Antibody Fv variants against a Lentisphaera MoaD/ThiS family protein

The binder covers a stretch of β-sheet on the target, a MoaD/ThiS family protein from Lentisphaera, along with a neighboring helix, nearby loops and the C-terminal tail. The binder is an antibody Fv, with residues numbered sequentially along each chain. All structures and binding effects described here are computed rather than measured.

Target sequence: MAHKVKLWGQLKHIAGEEYVEVSGAKTVKELVFHLAEQKTEISEMLLVDGQPNPSILVFVNDNQHLWENPTELQESDAITLMSPIAGG

Starting design: VH: EVQLVESGGGLVQPGGSLRLSCAASGFTSDESVLHWVRQAPGKGLEWVASILLEDSLKSYADSVKGRFTISADTSKNTAYLQMNSLRAEDTAVYYCARSQLELDEETGEIKIKSTYWGQGTLVTVSS VL: DIQMTQSPSSLSASVGDRVTITCRASQSGSYYFAWYQQKPGKAPKLLIYSASSLESGVPSRFSGSRSGTDFTLTISSLQPEDFATYYCQQNLILGMTFGQGTKVEIK

The two are predicted to dock like this:
């Protein structure tokens, strides 16, 4: 099962791609781990202390997904990851 | 000149539905977030929902999740708030607000450049 | 979930006074942070964005500052048109949290 992950903000800028295909993920958490392995240039933004960075915003089918939600991904799910905005 | 005008407010019974509109004019094609923010009589400001207009990414306050739906029709420069299963505590003036985003081309950082507000529309939920 | 604790809830001041309003965010981090002014029957008006940047057309007597999770709005010399309610606000693009508000009243 593969997902075409859309990247936004600094994630897109550093990765140099808007979309990255990620295979073999059943949850958002697994998807983030696989993406970090596949795109090492953004791994330090995606992971903090070996776990998903809670400051990254995640959207499943255009609705914000909370990190504590264990819901399994479906084959048709569209995923967007967004780096946080600059605060000032 | 940028303007936001809310409409669609009114009196509705508990359990009823209402659809608010936020008509925009004078905005560029820059990436923007449209927010609905409400204020109950004599109370503070409470965020309700947001939509990232070009990507249709959405987020909702817990108090309205499952009952309210935010949407936009960019060809008409209009955003909507569909409010279902209304409760007395939803009584408020509803504002739309639009934040324009700025991309830093050197770093990829995203900043909120400016935020514009409408005048508000009153929703009263009463028997 | 980020909470904003704003203080004081109200204050009385005279024209010419220096007024300070504070907000504390419940979590540390990078946040877009703003201050708004609201007069009765009117929409909120943006004063300060990005913690310390003055919005166009806002008088220079208004200033904002940040120290960690503490944010401050200062009015250096209060004017008659400044009697209003002030709100702090933050968001992470899609979502906002407002402080409870501070009503500034004439003494």

At the start, CDR-H2 lies against the target's Lys6, Trp8, Phe59 and Thr80, and heavy Lys58 forms backbone hydrogen bonds with target Asp62 and Gln64. CDR-H3 reaches the target's helix at Gln10 and His13 and its tail at Ile85 and Ala86. The light chain meets target Phe59, Met82 and the tail.

Trial 1, heavy L57I with light Y31M, is predicted to be strongly affinity-reducing relative to the start. Heavy Leu57 rests against target Phe59, Asp62 and Thr80, whereas isoleucine keeps only Thr80, and heavy Lys58 loses its backbone bond to target Gln64. Branching closer to the backbone may fit this site poorly. Light residue 31 only grazes the tail, before and after.

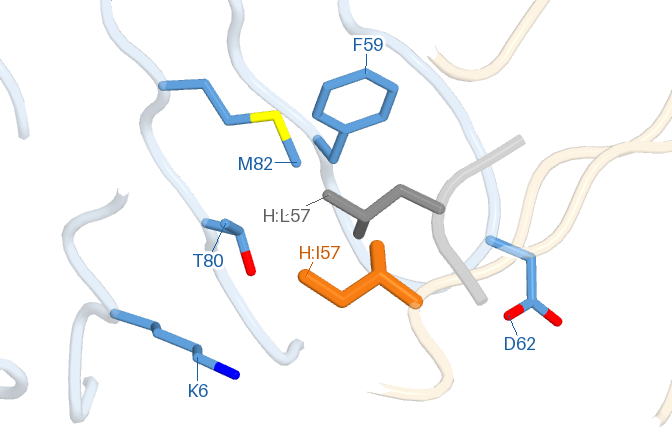
Heavy L57I near target Phe59, Asp62 and Thr80, with the old side chain gray, the new one orange and target residues blue. These views use one predicted model apiece and draw its polar contacts as dashes; the text goes by what most predictions agree on, which may be fewer bonds.

In trial 2, the heavy L57I/L101F/K111R variant, modelled with the target, appears to be a much weaker binder than the start. The pose shifts, moving heavy Ile57 onto target Lys6, Trp8 and Met82. Heavy Phe101 gains packing against target Trp8, while heavy Arg111 loosens the contact with target Ala86. Heavy Tyr60 now bonds to the backbone of target Asp62, but heavy Lys58 loses both backbone bonds, which may outweigh the gains.

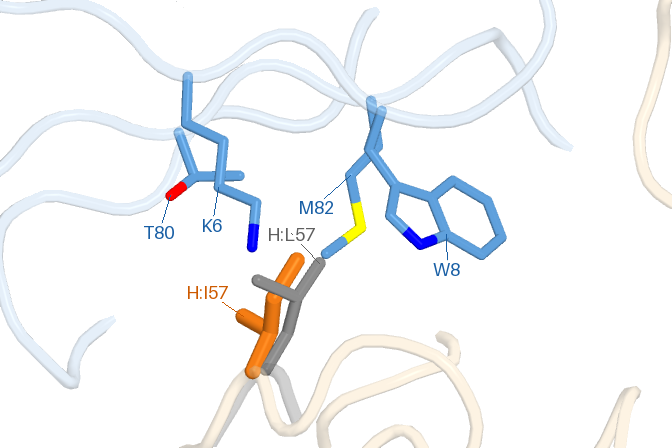
Heavy L57I near target Lys6, Trp8 and Met82, with the old binder laid onto the new pose.

In trial 3, predicted binding under heavy E31L and light Y31N/Y32Q is impaired. The binder takes a different pose, with heavy residue 31 against target Pro84 instead of Trp8. Neither new light-chain amide holds a steady contact, so the ring packing of light Tyr32 against target Ile85 goes unreplaced. The effect cannot be assigned to one replacement.

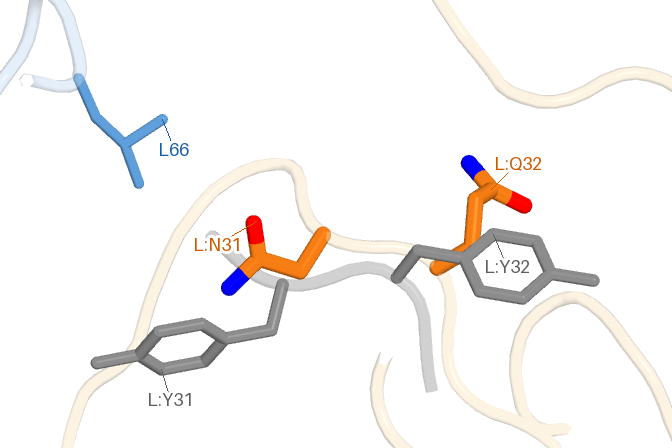
Light Y31N/Y32Q and target Leu66, with the old binder laid onto the new pose.

Trial 4, heavy L57W/E109H with light S50T, is computed to be highly unfavorable for binding. Beforehand, heavy Leu57 sits on the sheet, heavy Glu109 meets target Gln10 and Ala86, and light Ser50 skims the tail. The variant cannot be placed reliably, so its contacts are unknown. Tryptophan may be too bulky for the leucine's site.

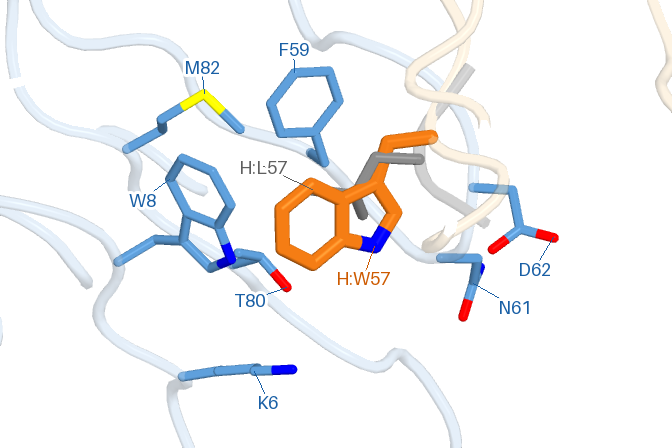
Heavy L57W with target Trp8, Phe59, Asp62 and Thr80.

Trial 5, heavy G108D with light Y32F, is classed as roughly affinity-neutral in the prediction. Heavy Asp108 keeps the backbone bond to target Gln10 and adds a hydrogen bond and packing with target His13. Light residue 32 moves from target Ile85 to Ala86, and heavy Ile110 also leaves target Ile85. Gains at the helix may cancel losses at the tail, and the start remains the best design so far.

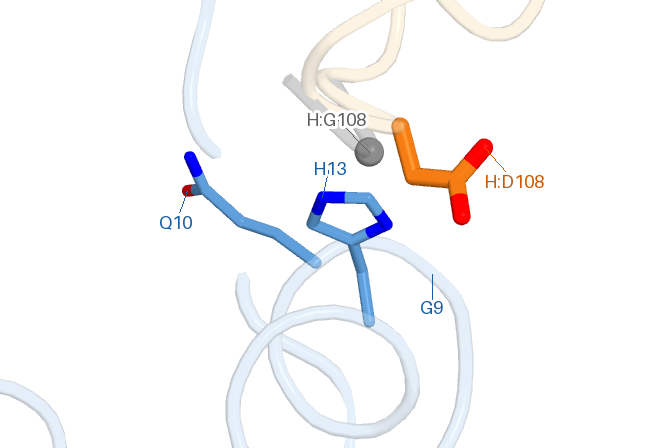
Heavy G108D beside target Gly9, Gln10 and His13.

In trial 6, the variant with heavy D55G/L57Y and light Y31G is modelled as a much weaker binder. Glycine at heavy 55 gives up the salt bridge to target Lys6 and the hydrogen bond and packing with target Trp8. Heavy Tyr57 contacts target Phe59 and Met82 and hydrogen-bonds to Thr80, but leaves Asp62. Light residue 31 stays peripheral. Losing the charge pair plausibly contributes to the drop.

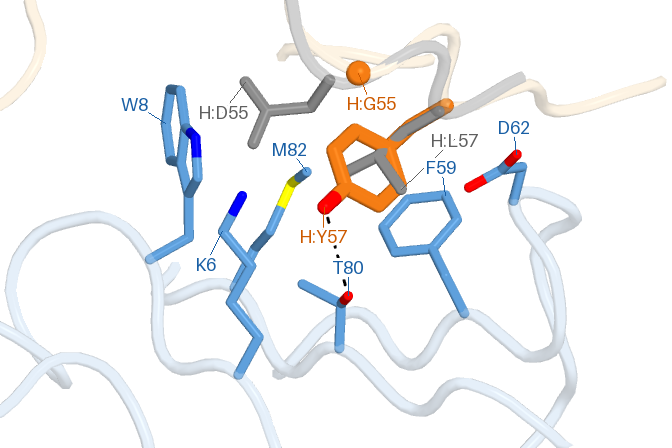
Heavy D55G/L57Y with target Lys6, Trp8, Phe59 and Thr80.

In trial 7, predicted binding under heavy E106D and light L92Y is improved. The shorter acid at heavy 106 keeps the backbone hydrogen bond to target His13, and light Tyr92, like the leucine before it, only brushes target Leu57. Heavy Glu109 loses its contact with target Ala86. These contacts do not explain the gain. Both replacements are carried forward.

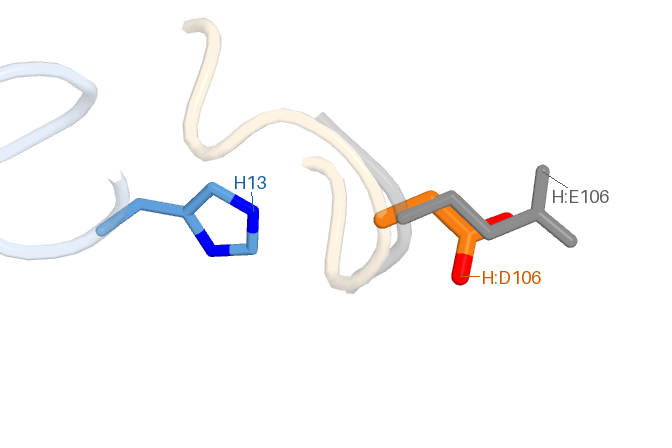
Heavy E106D beside target His13.

Trial 8, heavy K111Y/I112N with light Y32Q, is predicted to be highly unfavorable for binding compared with the trial 7 design. In that design, light Tyr32 leans on target Ile85, while neither heavy residue has a stable contact. No dependable pose emerges for the variant. A polar residue in place of heavy Ile112 might unsettle CDR-H3, but this is conjecture.

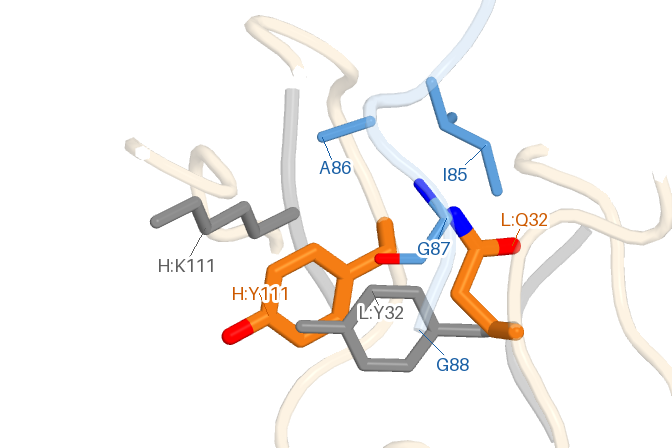
Light Y32Q and heavy K111Y near target Ile85 through Gly88, with the variant laid onto the earlier design's pose.

Trial 9, heavy D106Q/T107E with light Y32N, is computed to be strongly affinity-reducing. Heavy Gln106 loses the bond to target His13, although heavy Glu107 makes a backbone hydrogen bond to target Gln10. Light Asn32 leaves target Ile85 and scarcely reaches the terminal glycines, and heavy Asp55 stops packing against target Trp8. Losses at helix, tail and sheet probably add up.

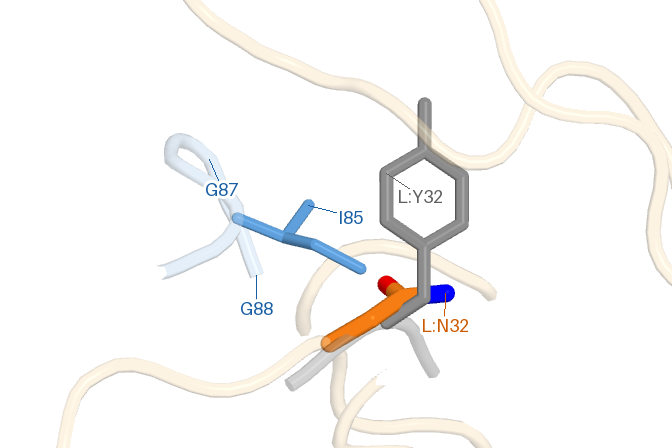
Light Y32N near target Ile85, Gly87 and Gly88.

In trial 10, the variant with heavy D55E and light Y32Q/I93N, modelled in complex, is seemingly a stronger binder. The longer heavy Glu55 keeps the salt bridge to target Lys6 and the packing against target Trp8, though not the hydrogen bond. Light Gln32 lies along target Ala86 and Gly87 instead of Ile85. Light Asn93 gives up hydrophobic contact with target Met82 and Ile85, and heavy Glu31 leaves target Trp8. With so much lost, the contacts offer no clear reason for the gain. Light Y32Q also appears in trials 3 and 8, so it does not ensure improvement. All three replacements enter the best design so far.

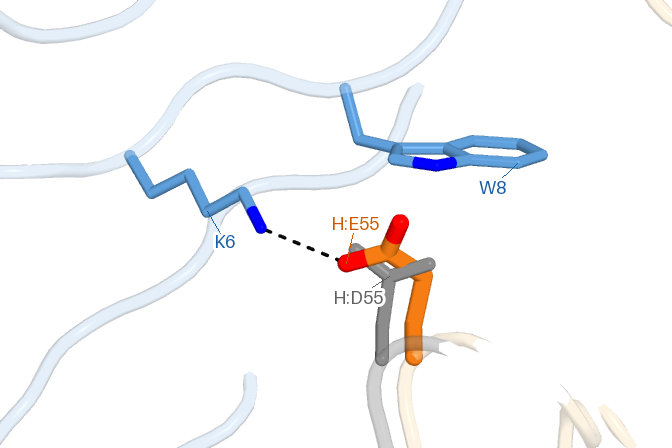
Heavy D55E beside target Lys6 and Trp8.

In trial 11, computed binding under light Y31M/S50V/N93P is impaired relative to the trial 10 design. Light Pro93 gains packing against target Leu57, Met82 and Ile85, light Val50 meets target Gly88, and light Met31 stays marginal. However, heavy Thr107 loses a backbone hydrogen bond to target Gln10, and light Gln32 leaves target Ala86. The added nonpolar contact may come at the expense of the fit elsewhere.

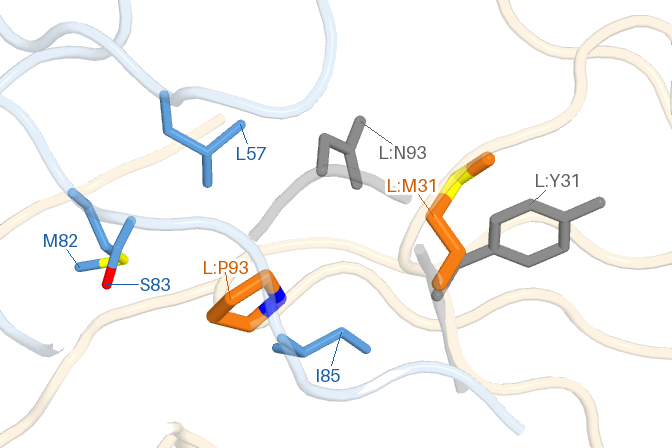
Light Y31M/N93P near target Leu57, Met82 and Ile85, with the old binder laid onto the new pose.

Trial 12, heavy S56G/K111Y, is predicted to be about neutral for binding. Heavy residue 56 only grazes target Asp62 in either form. Heavy Tyr111 settles against target Ala86, which the lysine hardly reaches, but covering so small a side chain apparently adds little. Neither replacement is kept.

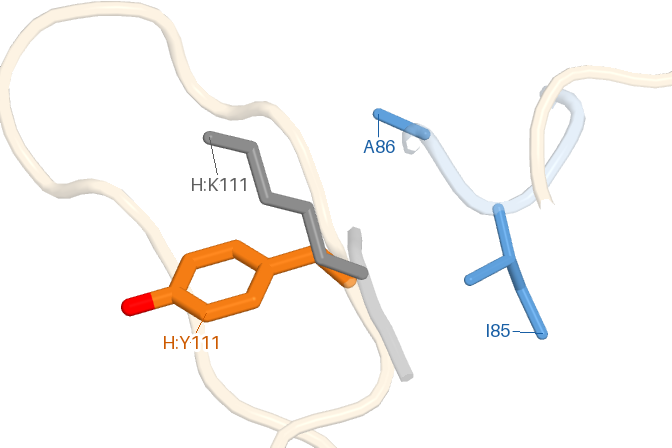
Heavy K111Y beside target Ile85 and Ala86.

Trial 13, heavy D106E with light S50N/N93H, is classed as approximately affinity-neutral by the computation. Glutamate at heavy 106 retains the backbone bond to target His13, suggesting that either acid serves. Light Asn50 makes closer contact with target Gly88, and light His93 stays at the fringe of target Leu57 and Gln64. The best design so far is unchanged.

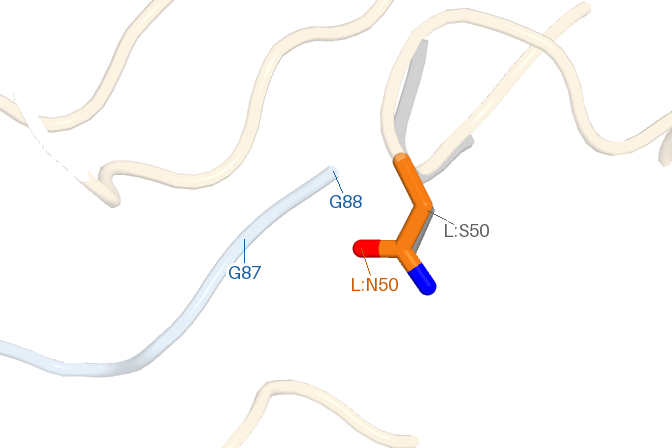
Light S50N beside target Gly87 and Gly88.

In trial 14, the variant with heavy L52W/L57T and light S30K is modelled as a far weaker binder. Heavy Trp52 covers target Trp8 and Met82 as leucine does, and light Lys30 merely skims the tail. Heavy Thr57 keeps target Phe59 but loses Asp62 and Thr80, so it may be too short for the site. Heavy Thr107 and light Gln32 also lose the same contacts as in trial 11.

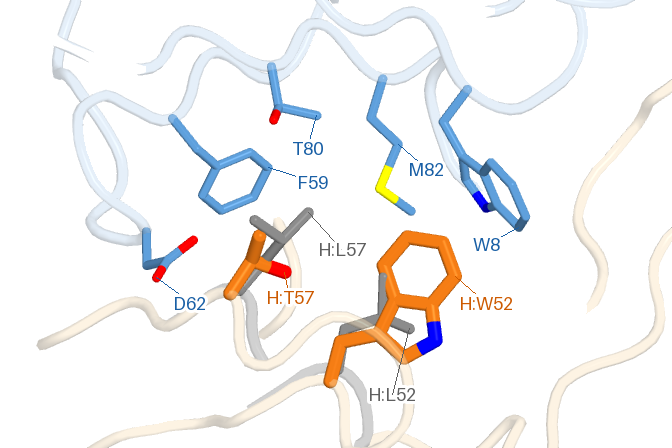
Heavy L52W/L57T with target Trp8, Phe59, Thr80 and Met82.

In trial 15, predicted binding under heavy E55Y/L57F/G108H is greatly impaired. Heavy Tyr55 hydrogen-bonds to and lies against target Trp8 but cannot form the salt bridge with target Lys6. Heavy Phe57 retains the leucine's partners, while heavy Leu52 comes off target Trp8. Heavy His108 engages target His13 as heavy Asp106 loses it. The missing charge and crowding by the new rings are both plausible causes.

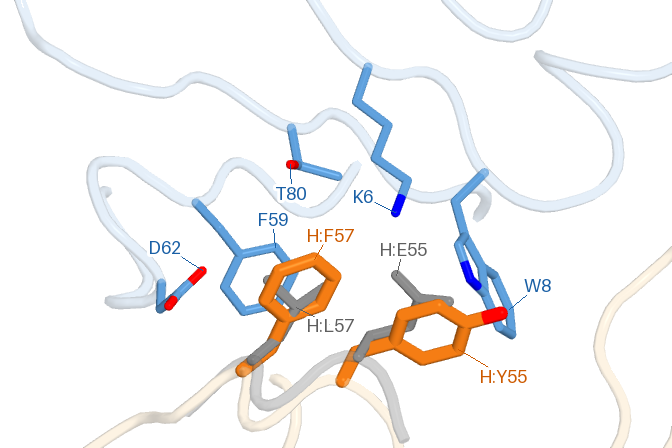
Heavy E55Y/L57F with target Lys6, Trp8, Phe59 and Asp62.

The best design overall is that of trial 10, carrying heavy D55E/E106D and light Y32Q/L92Y/I93N. It is predicted to bind far better than the start, and its modelled interface is confident. In this complex, light Tyr92 rests on target Pro54 and hydrogen-bonds to its backbone, a contact not seen when the tyrosine first appears.

Final design: VH: EVQLVESGGGLVQPGGSLRLSCAASGFTSDESVLHWVRQAPGKGLEWVASILLEESLKSYADSVKGRFTISADTSKNTAYLQMNSLRAEDTAVYYCARSQLELDEDTGEIKIKSTYWGQGTLVTVSS VL: DIQMTQSPSSLSASVGDRVTITCRASQSGSYQFAWYQQKPGKAPKLLIYSASSLESGVPSRFSGSRSGTDFTLTISSLQPEDFATYYCQQNYNLGMTFGQGTKVEIK

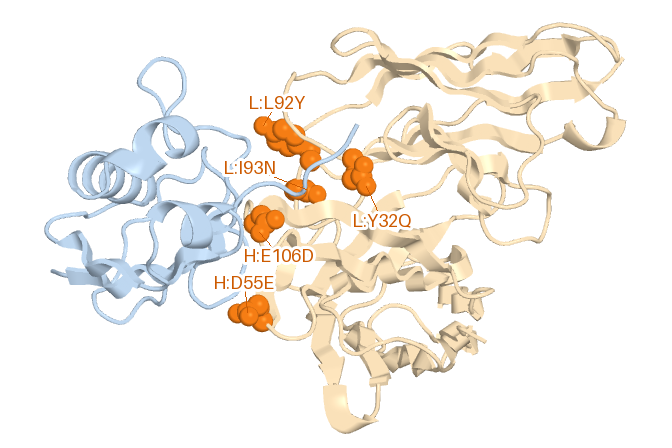
The whole final complex, with the target pale blue, the binder pale orange and side chains that differ from the start as orange spheres.

On the target's sheet, the predictions favor an acid at heavy 55 paired with target Lys6, leucine at heavy 52 over target Trp8 and Met82, and leucine at heavy 57 against target Phe59, Asp62 and Thr80. Light Leu94 adds hydrophobic cover, and heavy Lys58 supplies backbone bonds to target Asp62 and Gln64. Every variant that removes the acid, or puts a β-branched or aromatic residue at heavy 57, fares far worse, although each carries other replacements too.

At the helix, the predictions favor aspartate or glutamate at heavy 106 and intact CDR-H3 backbone bonds to target Gln10 and His13. Along the tail, the favored design sets aliphatic heavy Leu101 and Ile112 against target Ile85, bonds the backbone of heavy Ile110 to target Ala86, and places light Gln32 alongside. Light 93 can be polar. Extra bulk or packing is best avoided where it displaces the salt bridge or these backbone bonds.